Target, a syntaxin N-terminal domain-containing protein from Bradyrhizobium: MTELEVIAKNILGLKQLLRVAWEDLGSTHLGLSERREIRSQMRRAAADLHHALQDFQDEHDRLRKLHAEKCEKEAPRRVKLRLVD

Starting binder, a nanobody (VHH) numbered sequentially along its chain: QVQLVESGGSLVQPGGSLRLSCAASGRTSSINTMGWFRQAPGKEREFVAAIVWRVGFTNYADSAKGRFTLSRDNTKNTVYLQMNSLKPDDTAVYYCAASRTYLLDLNPDDYDYWGQGTQVTVSS

Structure prediction before any mutation:
Amino acid sequence: MTELEVIAKNILGLKQLLRVAWEDLGSTHLGLSERREIRSQMRRAAADLHHALQDFQDEHDRLRKLHAEKCEKEAPRRVKLRLVD
Amino acid sequence: QVQLVESGGSLVQPGGSLRLSCAASGRTSSINTMGWFRQAPGKEREFVAAIVWRVGFTNYADSAKGRFTLSRDNTKNTVYLQMNSLKPDDTAVYYCAASRTYLLDLNPDDYDYWGQGTQVTVSS
């Protein structure tokens, strides 16, 4: 599994965690301390999601840059080899 | 690149208690989920409990709810499974597992790292 795929899975997992926590907060059977804990878990999950979204963008940009560098190197060398022969 | 070592498996009487430990070493900063699976003879490996490390969210199999408690020690990269009110049906090899992802599913195929297992036997 690629690094980008790992980050994407984490984004999806964190979104699902937030969805579950939001649904739990809607329950009428929770006390104040339970609600406080769920909100604390949501804050931590939201912070992790923010970082994962940033990591996804950074990895995507790194891969785009590497691809562009490969294309520049391969194209000139192929043309030069044809002209020499 | 992550090693997991379980300990604490033993023979106990029905109704007894036992605490399992799993220590993680290596590149542990990449781990986001840690948990426990178990396998009884002739059965498939089954989910017991997991914790989403940095968030603190815990998930338990129905068979473990109310009897087992998962906890962590942030200073030692260690998770613990406290097992109370043990029954003969809890007899199995218990495996620690870890994943780089935030897992809400119970599928063992989604876990990247596995320990060697520790035997728990509940018998008179």

The site is a largely helical surface of the target. The binder's CDR2 uses Val52, Val55 and Phe57 to cover target Leu17, while its Arg54 pairs with target Asp48. In CDR3, binder Tyr102 lies against target Asn10, Gly13, Leu14 and Asp48, and binder Asp110 forms a salt bridge with target Lys9.

All complexes here are models, and every binding outcome is predicted from them rather than measured. Each mutant is built on and compared with the reference, the best design up to that point. Swaps always name binder residues.

## Mutant 1: position 54

With p.Arg54Asn, computed binding stays about the same. This CDR2 residue gives up its salt bridge to target Asp48 and makes a backbone hydrogen bond with target Arg44. The charge pair appears dispensable, perhaps because exposed salt bridges compete with water. The starting design remains the reference.

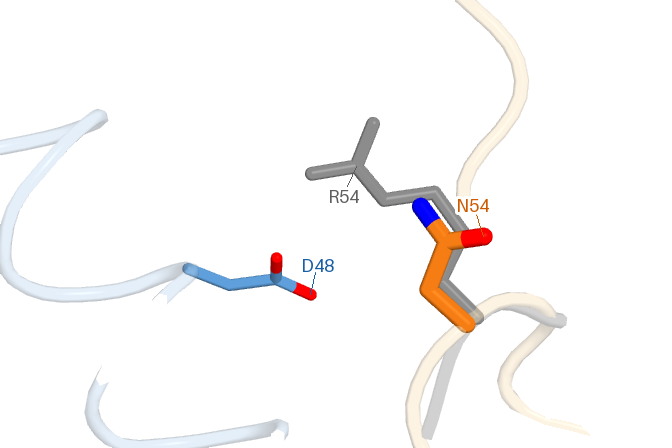
The p.Arg54Asn swap near target Asp48, with the old side chain in gray, the new one in orange and target residues in blue. Each close-up shows one of several predicted models, with close polar atoms joined by dashes; the text counts only contacts that most of the models share.

## Mutant 2: positions 32, 54 and 55

Computed binding goes down for p.Asn32Leu + p.Arg54Trp + p.Val55Thr. In the reference, CDR1 Asn32 grazes target Asn10, Arg54 pairs with target Asp48, and Val55 rests against target Leu17, Gln41 and Ala45. The mutant cannot be placed reliably, so its contacts are unknown. A polar threonine may suit the Leu17 patch poorly, but no swap can be singled out, and none is kept.

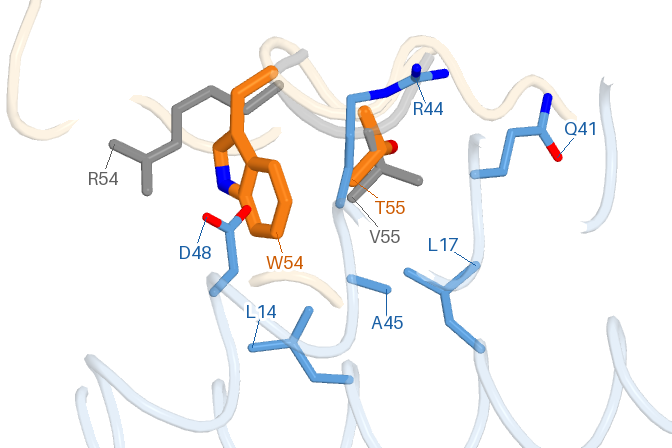
The p.Val55Thr and p.Arg54Trp swaps, laid onto the reference pose near target Leu17, Arg44 and Asp48.

## Mutant 3: position 57

The swap p.Phe57Tyr leaves computed binding essentially level. In CDR2, phenylalanine lies on target Leu17, whereas tyrosine meets target Val20 and Gln41 and hydrogen-bonds to Asp24. The new polar contact may merely offset the lost hydrophobic one. Phe57 stays.

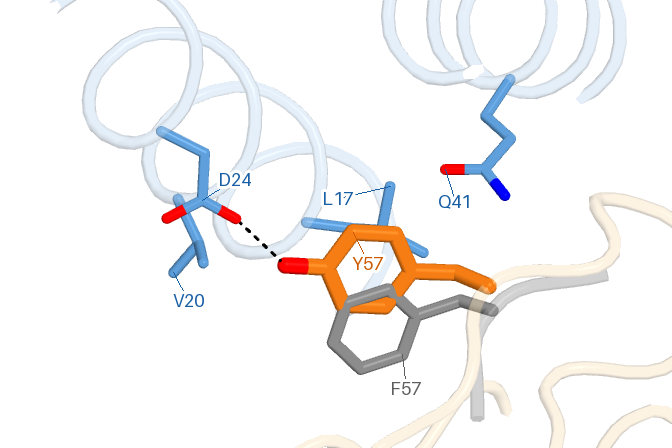
The p.Phe57Tyr swap with target Leu17, Val20, Asp24 and Gln41.

## Mutant 4: positions 32, 55 and 100

For p.Asn32Leu + p.Val55Ala + p.Arg100Phe, computed binding drops. The model settles on no dependable pose. Alanine would offer less surface to target Leu17 and Ala45 than valine does, and phenylalanine replaces a CDR3 arginine that touches target Val6. However, this mutant shares Leu32 with mutant 2, so the cause could equally lie in CDR1. The reference is unchanged.

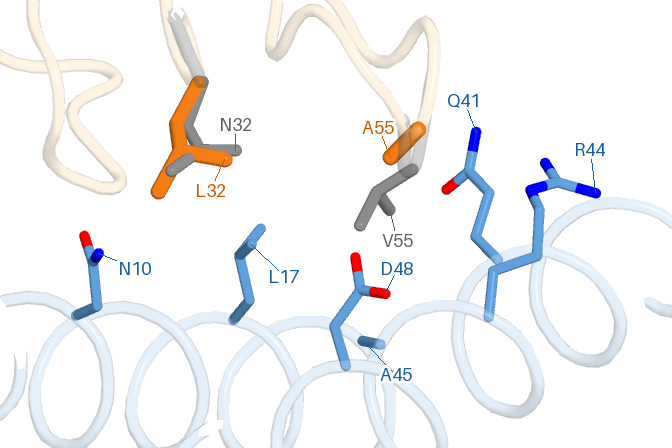
The p.Val55Ala and p.Asn32Leu swaps, superimposed on the reference pose beside target Asn10, Leu17 and Ala45.

## Mutant 5: position 30

Computed binding hardly moves with p.Ser30Arg. The CDR1 serine has no lasting contact with the target, while the longer, positive arginine reaches target Glu3 and forms a salt bridge. Ordering a flexible side chain at the edge of the site may cost as much as the pairing returns. The reference keeps Ser30.

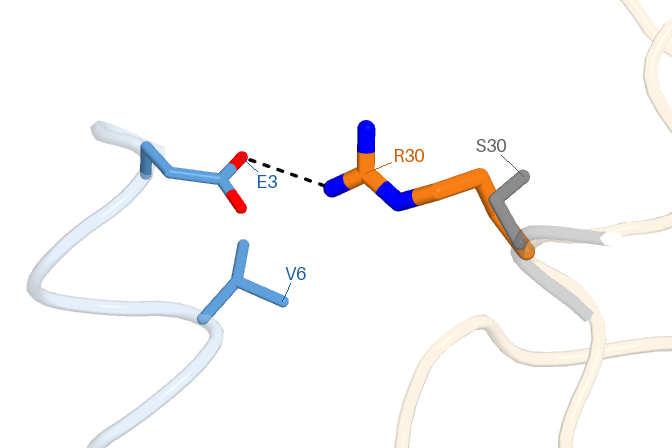
The p.Ser30Arg swap near target Glu3 and Val6.

## Mutant 6: positions 56 and 57

The pair p.Gly56Val + p.Phe57Asn sends computed binding down. Before the swaps, Gly56 just brushes target Gln41 and Phe57 covers target Leu17; afterwards, the binder's placement is too uncertain to read. Valine could restrict the CDR2 backbone, and asparagine is a poor partner for leucine, but the two effects cannot be separated. Neither swap is retained.

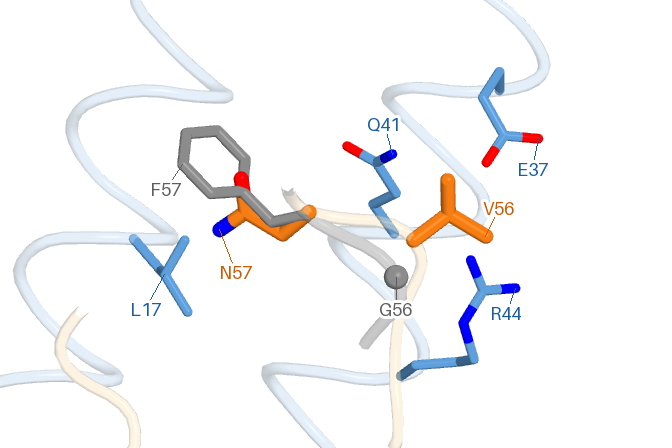
The p.Phe57Asn and p.Gly56Val swaps, laid onto the reference pose near target Leu17, Gln41 and Arg44.

## Mutant 7: position 100

No real change in computed binding follows p.Arg100Leu. Arginine touches target Val6 and has a backbone hydrogen bond with target Asn10, while leucine holds no consistent contact. Losing these at no evident cost suggests that this CDR3 position carries little of the interface. The reference stands.

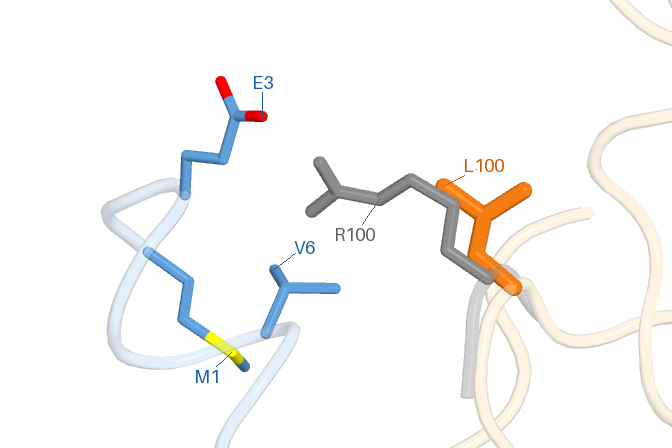
The p.Arg100Leu swap with target Met1, Glu3 and Val6.

## Mutant 8: positions 54, 104 and 106

With p.Arg54Asn + p.Leu104Asn + p.Leu106Asp, computed binding falls. No trustworthy pose emerges. In the reference, CDR3 Leu104 sits against target Gln16 and Leu17, and Leu106 makes no stable target contact. Since Asn54 is neutral alone, suspicion falls on the CDR3 swaps, especially the polar asparagine facing Leu17, though neither is tested separately. The mutant is set aside.

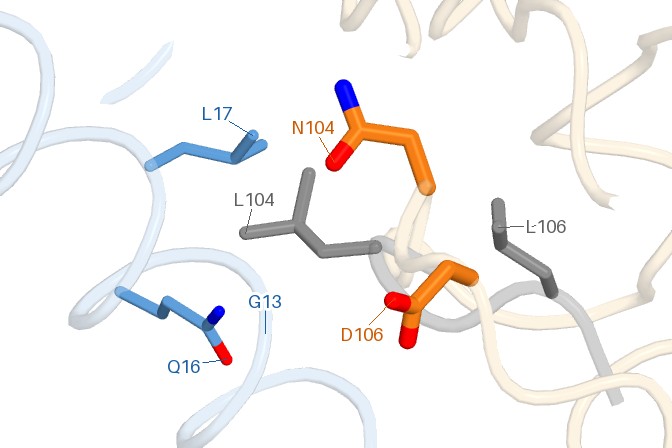
The p.Leu104Asn and p.Leu106Asp swaps with target Gly13, Gln16 and Leu17.

## Mutant 9: positions 100 and 101

Computed binding holds steady for p.Arg100Tyr + p.Thr101Ile. Tyr100 still touches target Val6 and Ile101 still touches target Lys9, but both positions lose their contact with target Asn10. Elsewhere, binder Phe57 picks up target Gln41. Making this part of CDR3 more hydrophobic in this way brings no net benefit, and the starting design is still the reference.

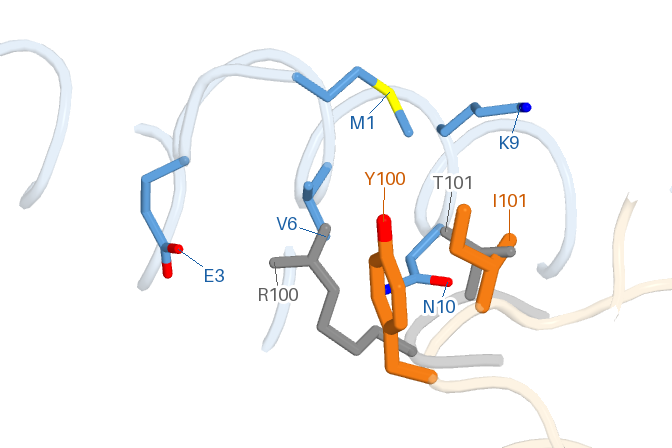
The p.Thr101Ile and p.Arg100Tyr swaps near target Val6, Lys9 and Asn10.

## Mutant 10: position 101

Computed binding goes up sharply with p.Thr101Leu. Threonine lies against target Lys9 and Asn10; leucine keeps Lys9 and trades Asn10 for Met1. Methionine and the hydrocarbon stem of lysine offer a nonpolar surface, which leucine plausibly covers better than a short, polar side chain can. This mutant becomes the reference.

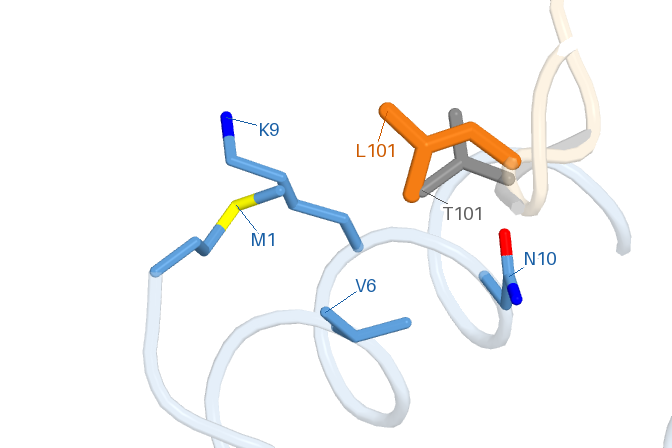
The p.Thr101Leu swap with target Met1, Val6, Lys9 and Asn10.

## Mutant 11: position 101

After p.Leu101Ile, computed binding goes down steeply. Isoleucine touches the same target residues, Met1 and Lys9, and a like-charge approach between binder framework Arg72 and target Arg44 even disappears, so the contacts do not explain the loss. Shape may matter: isoleucine, like threonine, branches right next to the backbone, whereas leucine branches further out. That would also fit the lack of gain in mutant 9. Leu101 stays.

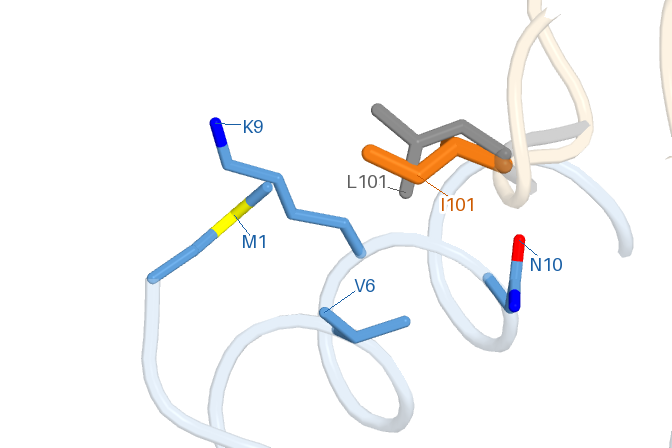
The p.Leu101Ile swap beside target Met1, Val6, Lys9 and Asn10.

## Mutant 12: position 56

The swap p.Gly56Gln makes little difference to computed binding. In the current reference, Gly56 has a backbone hydrogen bond with target Gln41, and glutamine preserves it. Binder Arg54 loses a backbone hydrogen bond with target Arg44, while binder Arg72 no longer sits close to that same positive residue, changes that may cancel. Glycine is evidently not essential here, but it is kept.

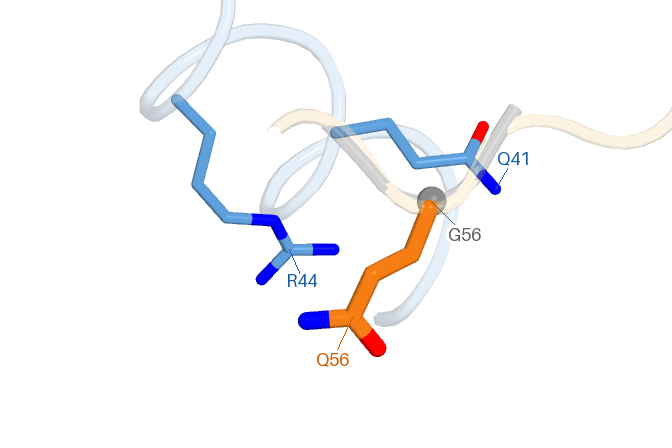
The p.Gly56Gln swap with target Gln41 and Arg44.

## Mutant 13: position 101

A large fall in computed binding comes with p.Leu101Arg. The nonpolar contact with target Met1 and Lys9 is gone, and a positive charge now sits near the positive Lys9. Repulsion and lost packing probably both contribute. The reference retains Leu101.

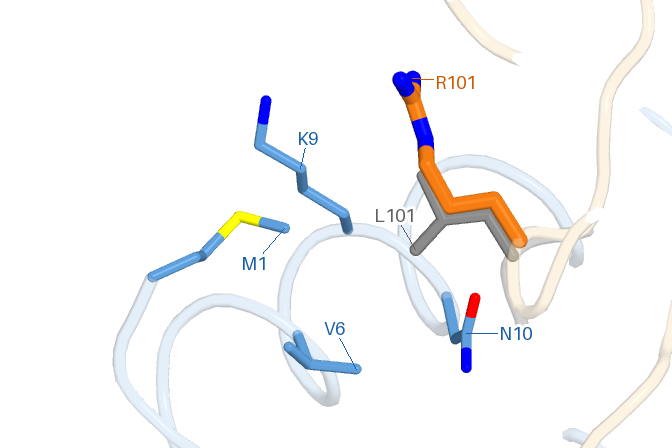
The p.Leu101Arg swap near target Met1 and Lys9.

## Mutant 14: positions 54 and 56

For p.Arg54Lys + p.Gly56Leu, computed binding is far lower. Lys54 keeps the backbone hydrogen bond with target Arg44 but not the salt bridge to Asp48. Leu56 leans on target Arg44 and loses the backbone hydrogen bond with Gln41, and binder Arg72 is no longer near Arg44. Mutant 1 loses the same salt bridge harmlessly, so the change at 56 is a plausible cause, although it is not isolated. Both swaps are dropped.

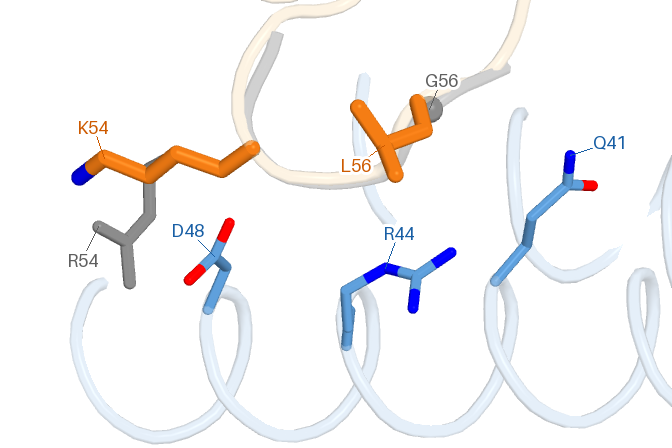
The p.Arg54Lys and p.Gly56Leu swaps with target Gln41, Arg44 and Asp48.

## Mutant 15: position 57

Computed binding declines with p.Phe57Leu. Phenylalanine spans target Leu17 and Val20 in this reference, but leucine reaches only Leu17. Neighboring contacts shift too: binder Val55 leaves target Leu17, Gly56 loses its bond with target Gln41, and Tyr102 exchanges target Gly13 for Leu17. Together with the tolerance for tyrosine, this suggests that a broad aromatic ring helps seat CDR2. Phe57 is retained.

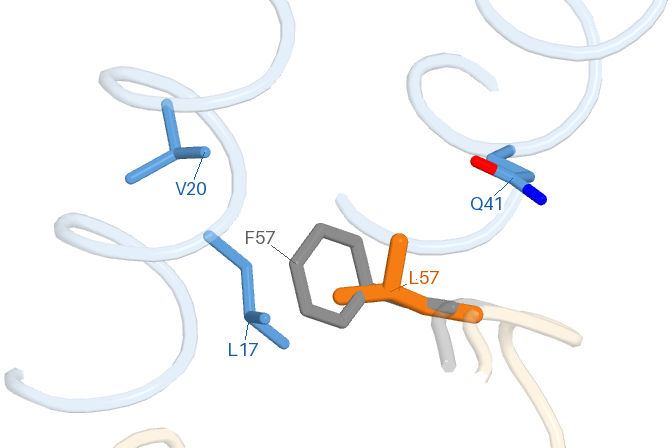
The p.Phe57Leu swap with target Leu17, Val20 and Gln41.

## Mutant 16: positions 54 and 104

With p.Arg54Asn + p.Leu104Ile, computed binding goes up. Asn54 keeps the backbone hydrogen bond with target Arg44 and forgoes the Asp48 salt bridge. Ile104 meets target Gln16 and Leu17, just as leucine does. The contacts show no obvious source for the gain. Isoleucine may fit more snugly, or removing a positive charge near Arg44 may help in this background, though it is neutral in mutant 1. Both swaps enter the new reference.

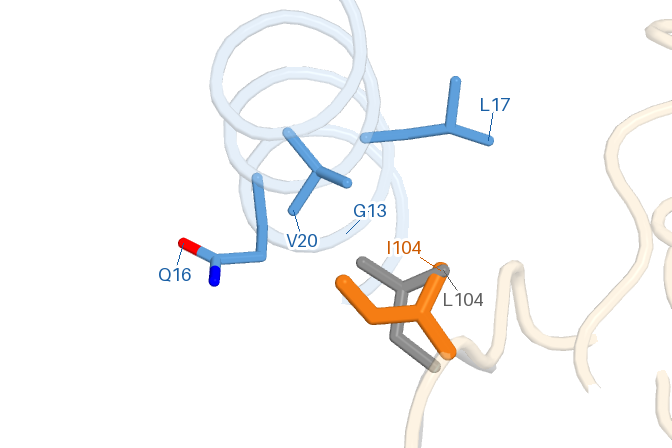
The p.Leu104Ile swap near target Gly13, Gln16, Leu17 and Val20.

## Mutant 17: positions 30, 100 and 106

Computed binding rises for p.Ser30Arg + p.Arg100Ile + p.Leu106Asp. Arg30 forms a salt bridge with target Glu3, which serine does not reach. Ile100 keeps the backbone hydrogen bond with target Asn10 and adds a nonpolar contact with Val6, which Arg100 lacks in this reference. Position 106 has no persistent target contact before or after. Arg30 alone is neutral in mutant 5, and the gain here belongs only to the set as a whole. All three swaps are carried forward.

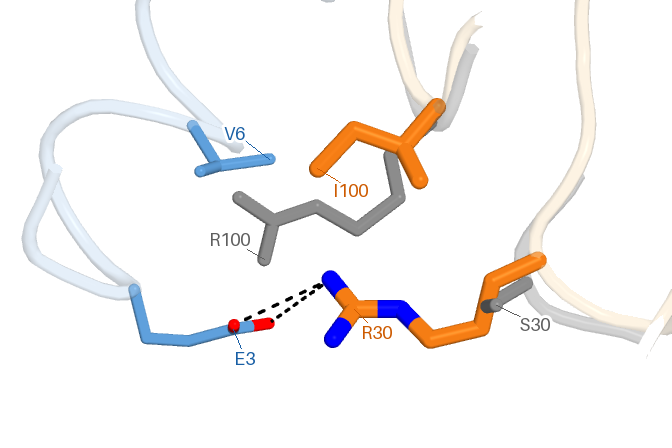
The p.Arg100Ile and p.Ser30Arg swaps with target Glu3 and Val6.

## The resulting design

The best design overall is mutant 17, which differs from the start by p.Ser30Arg + p.Arg54Asn + p.Arg100Ile + p.Thr101Leu + p.Leu104Ile + p.Leu106Asp. Its computed binding is far above that of the starting nanobody, and its interface is modeled with confidence.

Its sequence: QVQLVESGGSLVQPGGSLRLSCAASGRTSRINTMGWFRQAPGKEREFVAAIVWNVGFTNYADSAKGRFTLSRDNTKNTVYLQMNSLKPDDTAVYYCAASILYLIDDNPDDYDYWGQGTQVTVSS

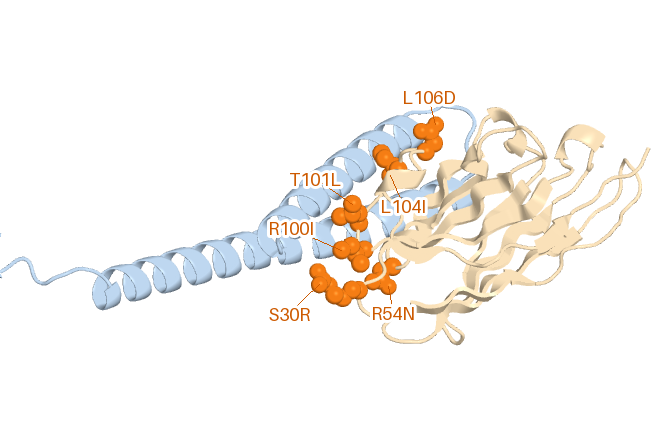
The whole final complex, with the target in pale blue, the binder in pale orange and the side chains that differ from the start as orange spheres.

## What the target wants

The predictions favor well-fitted nonpolar side chains in two areas. Against target Met1 and Lys9, binder position 101 does best with leucine, well ahead of threonine, isoleucine or arginine. Around target Leu17, the favored arrangement is Val52, Val55, an aromatic ring at 57 and an aliphatic residue at 104, isoleucine in the best design. Binder Tyr102 spans target Asn10, Gly13, Leu14 and Asp48 and looks central, though it is never varied.

Backbone hydrogen bonds tie binder positions 54 to 56 to target Gln41 and Arg44, with asparagine sufficient at 54 and glycine or glutamine accepted at 56. Position 100 is fairly permissive, and its isoleucine suits target Val6. The salt bridges to target Glu3 and Asp48 show no predicted benefit on their own.

The predictions argue against a positive charge or a branch next to the backbone at 101, and against replacing the ring at 57 with leucine. More tentatively, since the evidence comes from combined swaps, they disfavor leucine at 32, smaller or more polar residues at 55, valine or leucine at 56, and asparagine at 57 or 104.